Reading a nanobody interface with the toxin RelE

RelE is the toxin of a bacterial toxin-antitoxin addiction module, here from Pseudomonadota. The site our nanobody covers is built mostly from helices, with neighbouring strands and loops, and mixes hydrophobic and polar side chains.

Target sequence: MQVFKNAWFTRFARKERISSDDLLDAVNRVSQGLFDADLGSGVYKQRIARPGQGRSKGYRSILLFRKDERCFFVYGYAKSELENITAQEEIQFRLMARHVLNLSQDQLALLMANGQFEEVN

Starting nanobody: QVQLQESGGGLVQPGGSLRLSCAASGFNDIFAVMSWVRQAPGEGREWVSSILVLGGSTYYADSVKGRFTIARDNVKNTLYLLMDSLKSDDTAVYYCARRVLISREPDSWGQGTQVTVSS

Here is the predicted structure of the unmutated complex.
Amino acid sequence: MQVFKNAWFTRFARKERISSDDLLDAVNRVSQGLFDADLGSGVYKQRIARPGQGRSKGYRSILLFRKDERCFFVYGYAKSELENITAQEEIQFRLMARHVLNLSQDQLALLMANGQFEEVN
Amino acid sequence: QVQLQESGGGLVQPGGSLRLSCAASGFNDIFAVMSWVRQAPGEGREWVSSILVLGGSTYYADSVKGRFTIARDNVKNTLYLLMDSLKSDDTAVYYCARRVLISREPDSWGQGTQVTVSS
Repeated sequence: MQVFKNAWFTRFARKERISSDDLLDAVNRVSQGLFDADLGSGVYKQRIARPGQGRSKGYRSILLFRKDERCFFVYGYAKSELENITAQEEIQFRLMARHVLNLSQDQLALLMANGQFEEVN
Repeated sequence: QVQLQESGGGLVQPGGSLRLSCAASGFNDIFAVMSWVRQAPGEGREWVSSILVLGGSTYYADSVKGRFTIARDNVKNTLYLLMDSLKSDDTAVYYCARRVLISREPDSWGQGTQVTVSS
């Protein structure tokens, strides 16, 4: 299972101090069928755990997931900032997932070389 | 971090055609949405068309559907609006805008280009 983040999410995770381990844990839970919402077409809403800070609100992420292959973190937010993804936005994420989850290895490598994706290790 | 510059506006007769361009410079996230938005004199801004940078899915306002075509050249990082069968109601300043998918507000706008449809 390979895990990636796009350029936007890379900056979000750095700003919010979200570790690679937090991301890998979130993906592992999706692989076990544990997620906040299945938005269709491989698009999931998934909680990202916060370090033992009882006062901080958790984060949600939008990820594109195909079991036993690849996962892409593409957006993230604090729960209080954005509770409702619109129906139009869900449709747009599903169209993006159709494209991204079907990338060939060569296509993905080119996008990584151009800074659009980074692998989570 | 994307900077946007529109061009290609002008005066055209009803029924005519025009192609607008929007050159984007700087890093543009592939999960961005590029849009054309227009503003007629004395009116609010009206969404015209959008394209997903990744995958190229296109969307149109009902008022332009079938007459306008949005396209993007990935190599040149340039957004286009091909306008056919122009009407006087299409007279406006046309803006190029960019937003990240889930944000409802653009984070980058161009300066606008004037389109005037008049006999």

Every structure here is a computed model, and every outcome a prediction drawn from it rather than a measurement. Residues are numbered sequentially along each chain, without an antibody scheme. Each mutant is made from, and compared with, the incumbent: the best design so far.

At the start, all three binding loops take part. In CDR1, F31 lies against the target's V74, M96, V100 and F117. CDR2 meets the target helix carrying Q92 and H99, while CDR3 reaches target residues including W8, Y75, E89 and F93.

1. What does I102->G do in CDR3? The modelled interface improves greatly, and this mutant becomes the incumbent. Isoleucine rests against the target's Y75, L82, I85 and F93; glycine gives up that packing and forms a backbone hydrogen bond to Y75. Losing the side chain probably lets the loop settle against the target's strand.

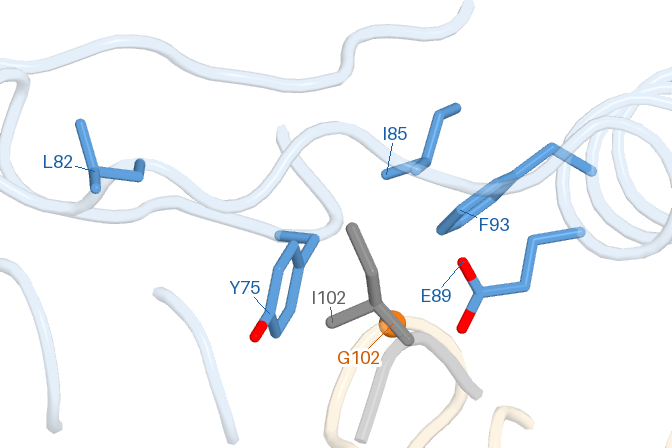
I102->G beside target Y75, L82, I85 and F93, with the old side chain in gray, the new residue in orange and target residues in blue. In every panel, a dashed line is a polar contact in that particular model; some don't hold up in repeat predictions, and the text doesn't count them.

2. How does G55->D fare in CDR2? It is predicted to bind far worse. Glycine only grazes target H99, whereas aspartate meets target L95, and CDR1 loses contacts with target A7, G115 and V74. A charge beside leucine may be costly, or the loop may need glycine's flexibility.

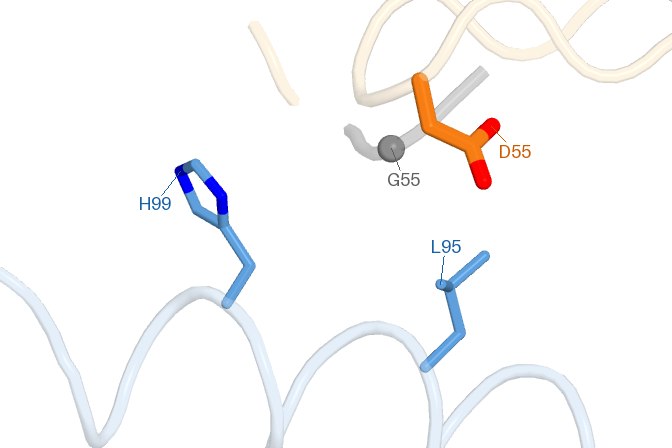
G55->D with target L95 and H99.

3. What about I30->Y in CDR1? Predicted binding is sharply reduced. Tyrosine keeps isoleucine's contacts with target L111 and Q116 but loses the backbone hydrogen bond to Q116. The larger ring may push the main chain out of position.

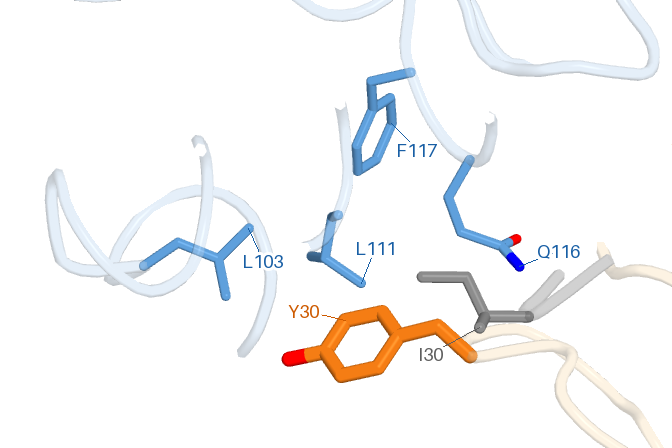
I30->Y near target L111, Q116 and F117.

4. What comes of G55->L/G102->Y? The result is a large predicted loss. Leucine reaches target L95 and M96, and tyrosine lies against target I62, V74, Y75 and F93, but the backbone bond to Y75 disappears. The added packing apparently cannot replace what the glycines offer.

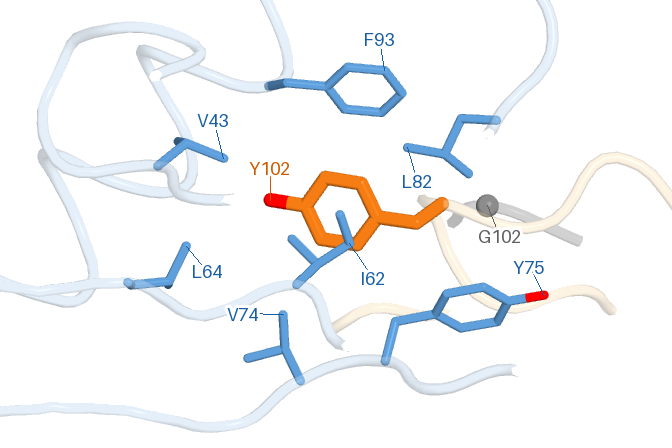
G102->Y among target I62, V74, Y75 and F93.

5. How does D29->I/G55->Q compare? It is far inferior by the score. In the incumbent, D29 of CDR1 hydrogen-bonds to the backbone of target W8, which an isoleucine side chain cannot do. The mutant cannot be placed reliably on the target, so its contacts offer no explanation.

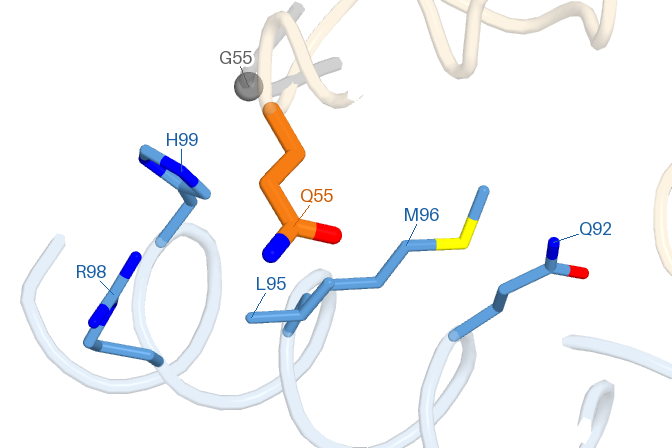
G55->Q laid onto the incumbent's pose, near target L95, M96 and H99.

6. What happens with N28->D/G102->L? The modelled interface deteriorates badly. Position 28 in CDR1 keeps its backbone bond to target Q116. Leucine gains packing with target Y75, E89 and F93 but loses the backbone bond to Y75, making it the likelier cause, though the pair leaves that unproven.

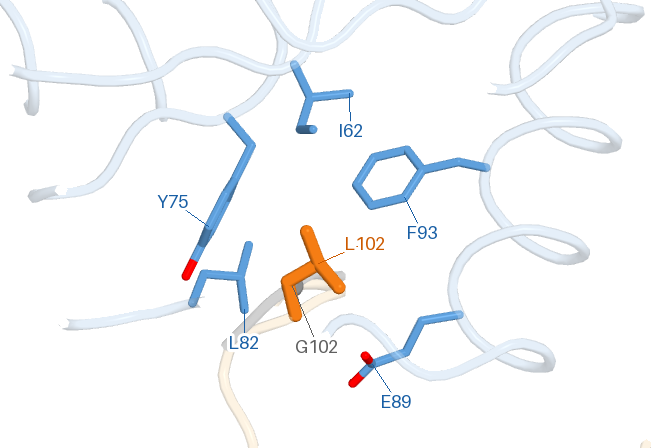
G102->L with target Y75, E89 and F93.

7. And N28->D/I30->F, both in CDR1? Predicted binding falls steeply. Phenylalanine preserves isoleucine's contacts, but position 28 loses its backbone bond to target Q116, and the binder's G102 loses its bond to target Y75. A change in one loop seems to unsettle another.

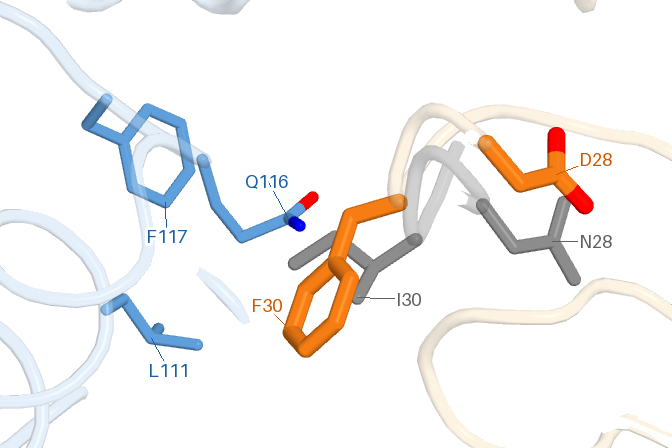
N28->D/I30->F beside target L111, Q116 and F117.

8. Where does I30->H/L101->I land? It is far inferior by the score, and its placement is uncertain. The incumbent's I30 touches target L111 and Q116, while L101 in CDR3 nestles against target Q92, F93 and M96. Added polarity at the first position or altered branching at the second could spoil the fit.

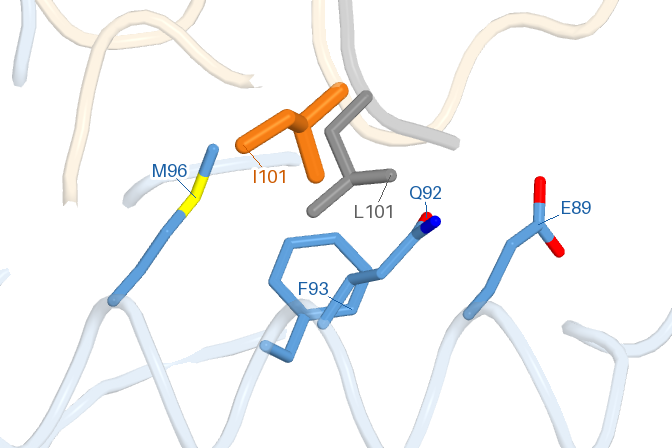
L101->I laid onto the incumbent's pose, with target Q92, F93 and M96.

9. What does A32->S change? Predicted binding is essentially unchanged, and the incumbent stays. Neither alanine nor serine makes a lasting target contact from this CDR1 position, which probably explains why the extra hydroxyl matters so little.

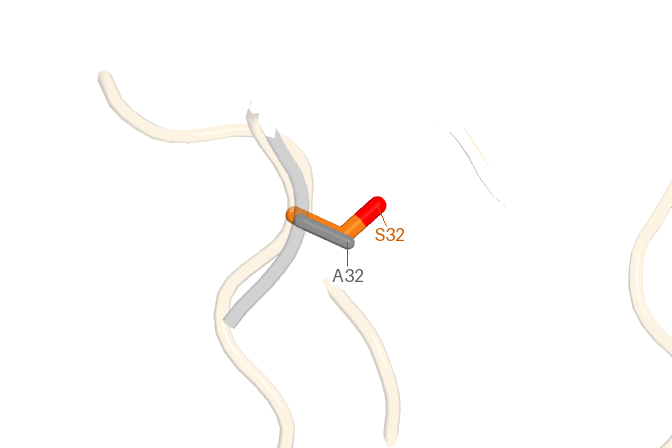
A32->S, with no target residue close enough to draw.

10. How does D29->Y/L52->N turn out? This mutant is predicted to bind much worse. It replaces both the aspartate that bonds to target W8's backbone and the CDR2 leucine that leans on target Q92. Either could matter, but the model settles on no trustworthy arrangement.

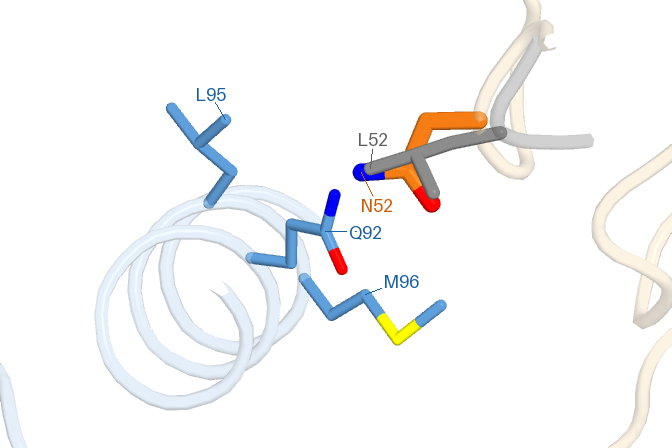
L52->N laid onto the incumbent's pose, near target Q92, L95 and M96.

11. What follows from F31->A/S103->F? The predicted loss is large. The binder's F31 spans target N6, V74, M96, V100 and F117, a mostly hydrophobic patch that alanine is presumably too small to fill. S103 in CDR3 only brushes target Y75 and E89, and a ring there might crowd the loop. Without a reliable pose, both remain guesses.

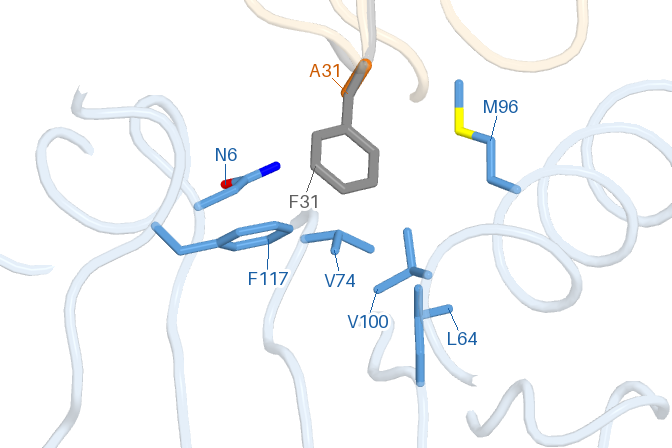
F31->A laid onto the incumbent's pose, among target N6, V74, M96, V100 and F117.

12. What about N28->R/R99->Y? Predicted binding is greatly reduced. In the incumbent, N28 bonds through its backbone to target Q116, and R99 of CDR3 lies at the edge of contact with target E89. Relocating a positive charge may be unfavorable, but the mutant's placement is too uncertain to tell.

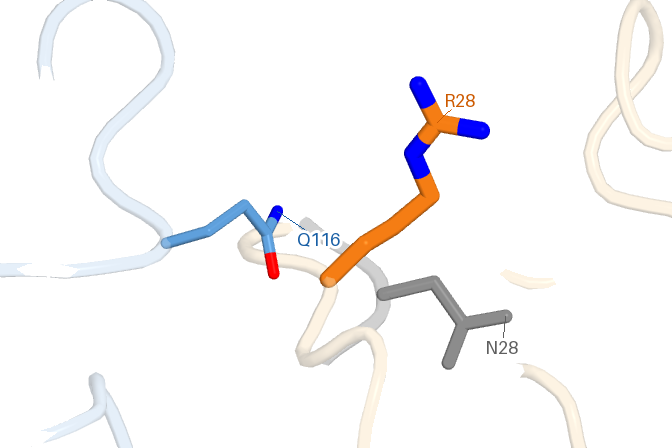
N28->R beside target Q116.

13. How does S57->T/R104->K fare? It is superior by the score, and both mutations pass into the new incumbent. In CDR2, serine only skims target L95, while threonine, with its extra methyl, sits against it. In CDR3, lysine keeps arginine's salt bridge to target E89 and hydrogen bond to target N84's backbone. The new packing is a plausible reason, although neither mutation is tested alone.

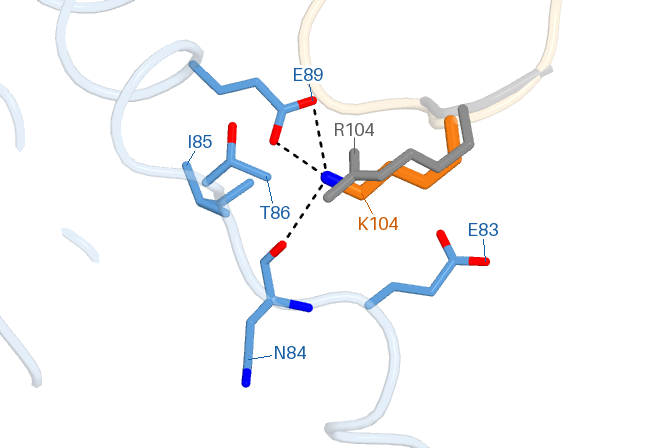
R104->K near target N84 and E89.

14. What is the effect of I30->L/G102->L? The modelled interface deteriorates markedly. L30 keeps isoleucine's contacts, while L102 again trades the backbone bond to target Y75 for side-chain packing. The binder's R99 also loses a salt bridge to target E89, and D29 switches from target W8 to target R11. The repeated pattern suggests that position 102 is poorly suited to bulk.

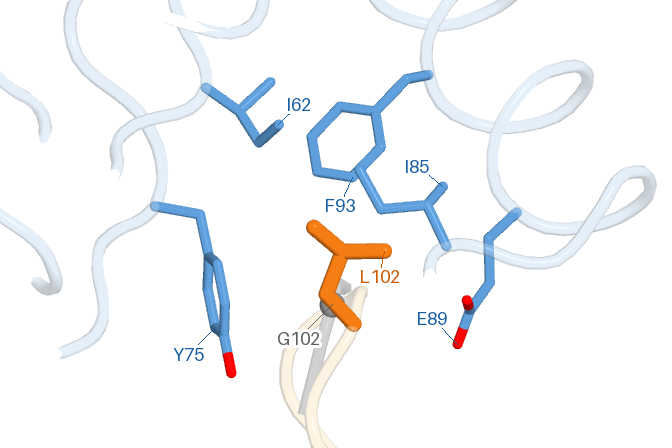
G102->L with target Y75, I85, E89 and F93.

15. What does F27->L/Y59->N bring? It brings a large predicted loss. F27 in CDR1 covers target A7, G115 and Q116, and Y59 in CDR2 both touches and hydrogen-bonds to target Q92. Their smaller replacements make only glancing contacts, suggesting that the rings supply useful reach and surface.

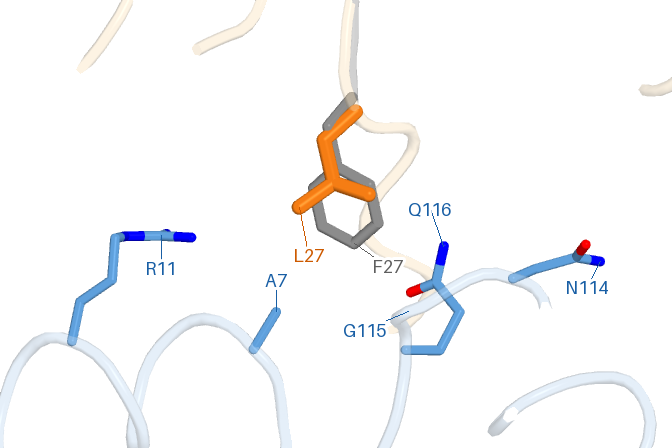
F27->L near target A7, G115 and Q116.

16. How does F27->I/G55->H compare? It is predicted to bind worse. Isoleucine scarcely reaches target N114 and Q116, giving up the ring's packing. Histidine meets target L95, while the binder's L101 loses contact with target M96. Either mutation could be responsible.

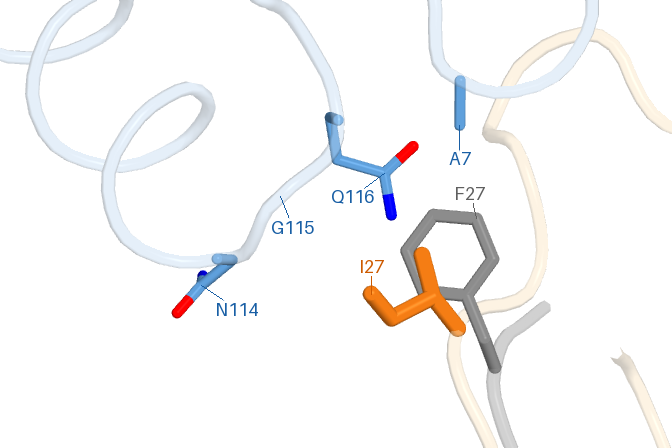
F27->I with target A7, N114, G115 and Q116.

17. And F27->V/G102->R? This mutant is far inferior by the score, with no dependable pose. Valine probably cannot cover the target's A7, G115 and Q116 as phenylalanine does, and arginine adds bulk and charge where glycine bonds to target Y75.

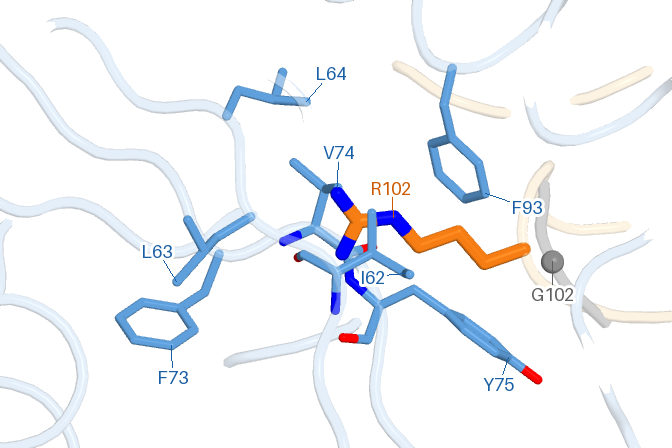
G102->R laid onto the incumbent's pose, near target I62, V74, Y75 and F93.

18. What happens with I30->M/V100->I? Predicted binding is improved, and the mutant becomes the incumbent. Methionine retains the contacts with target L111, Q116 and F117, including the backbone bond to Q116. In CDR3, valine touches target W8 and Y75, and isoleucine only W8. A subtly closer hydrophobic fit is possible, but the contacts do not explain the gain.

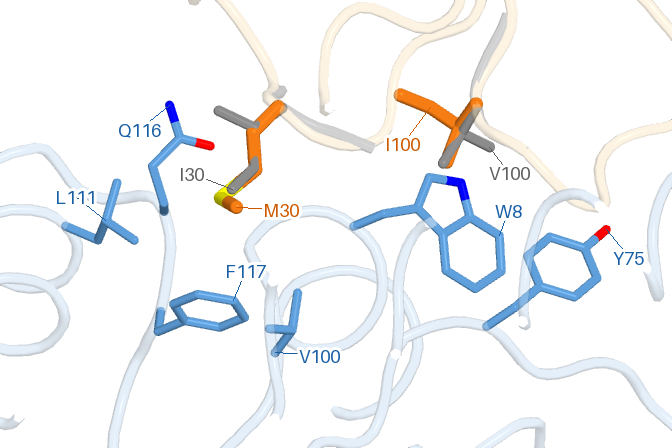
The binder's I30->M/V100->I with target W8, Y75, L111, Q116 and F117.

The best design overall carries I30->M/S57->T/V100->I/I102->G/R104->K. It is predicted to bind far better than the start, and its interface is modelled with confidence.

Final nanobody: QVQLQESGGGLVQPGGSLRLSCAASGFNDMFAVMSWVRQAPGEGREWVSSILVLGGTTYYADSVKGRFTIARDNVKNTLYLLMDSLKSDDTAVYYCARRILGSKEPDSWGQGTQVTVSS

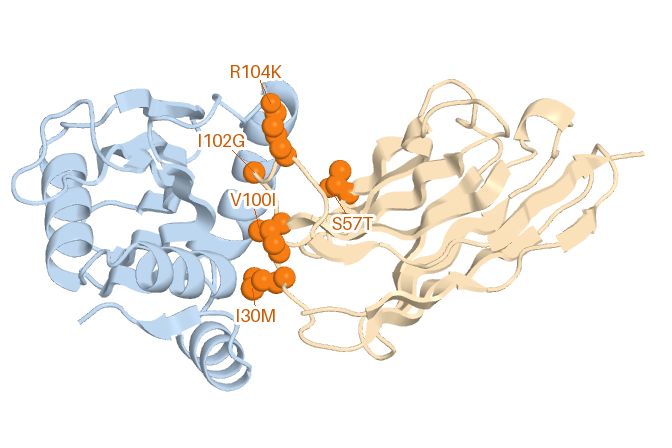
The whole final complex, with the target pale blue, the binder pale orange and side chains that differ from the start as orange spheres.

So what does RelE want from a binder? The predictions favor hydrophobic packing held in register by backbone hydrogen bonds. In CDR1, that means rings at 27 and 31, with F31 on the target patch around V74, M96 and F117, and a nonaromatic hydrophobe such as methionine at 30. The backbones of binder residues 28 and 30 bond to target Q116. In CDR2, L52, L54, T57 and Y59 line the target helix from Q92 to H99, with glycine kept at 55.

In CDR3, the predictions favor aliphatic side chains at 100 and 101, against target W8 and F93 respectively, and positive residues at 99 and 104, near target E89 and N84. The clearest preference is glycine at 102, whose backbone bonds to target Y75. The models argue against tyrosine at 30, aspartate at 55 and, mostly on the evidence of paired mutations, shrinking the aromatic residues or adding bulk at 55 or 102, even when it adds contacts.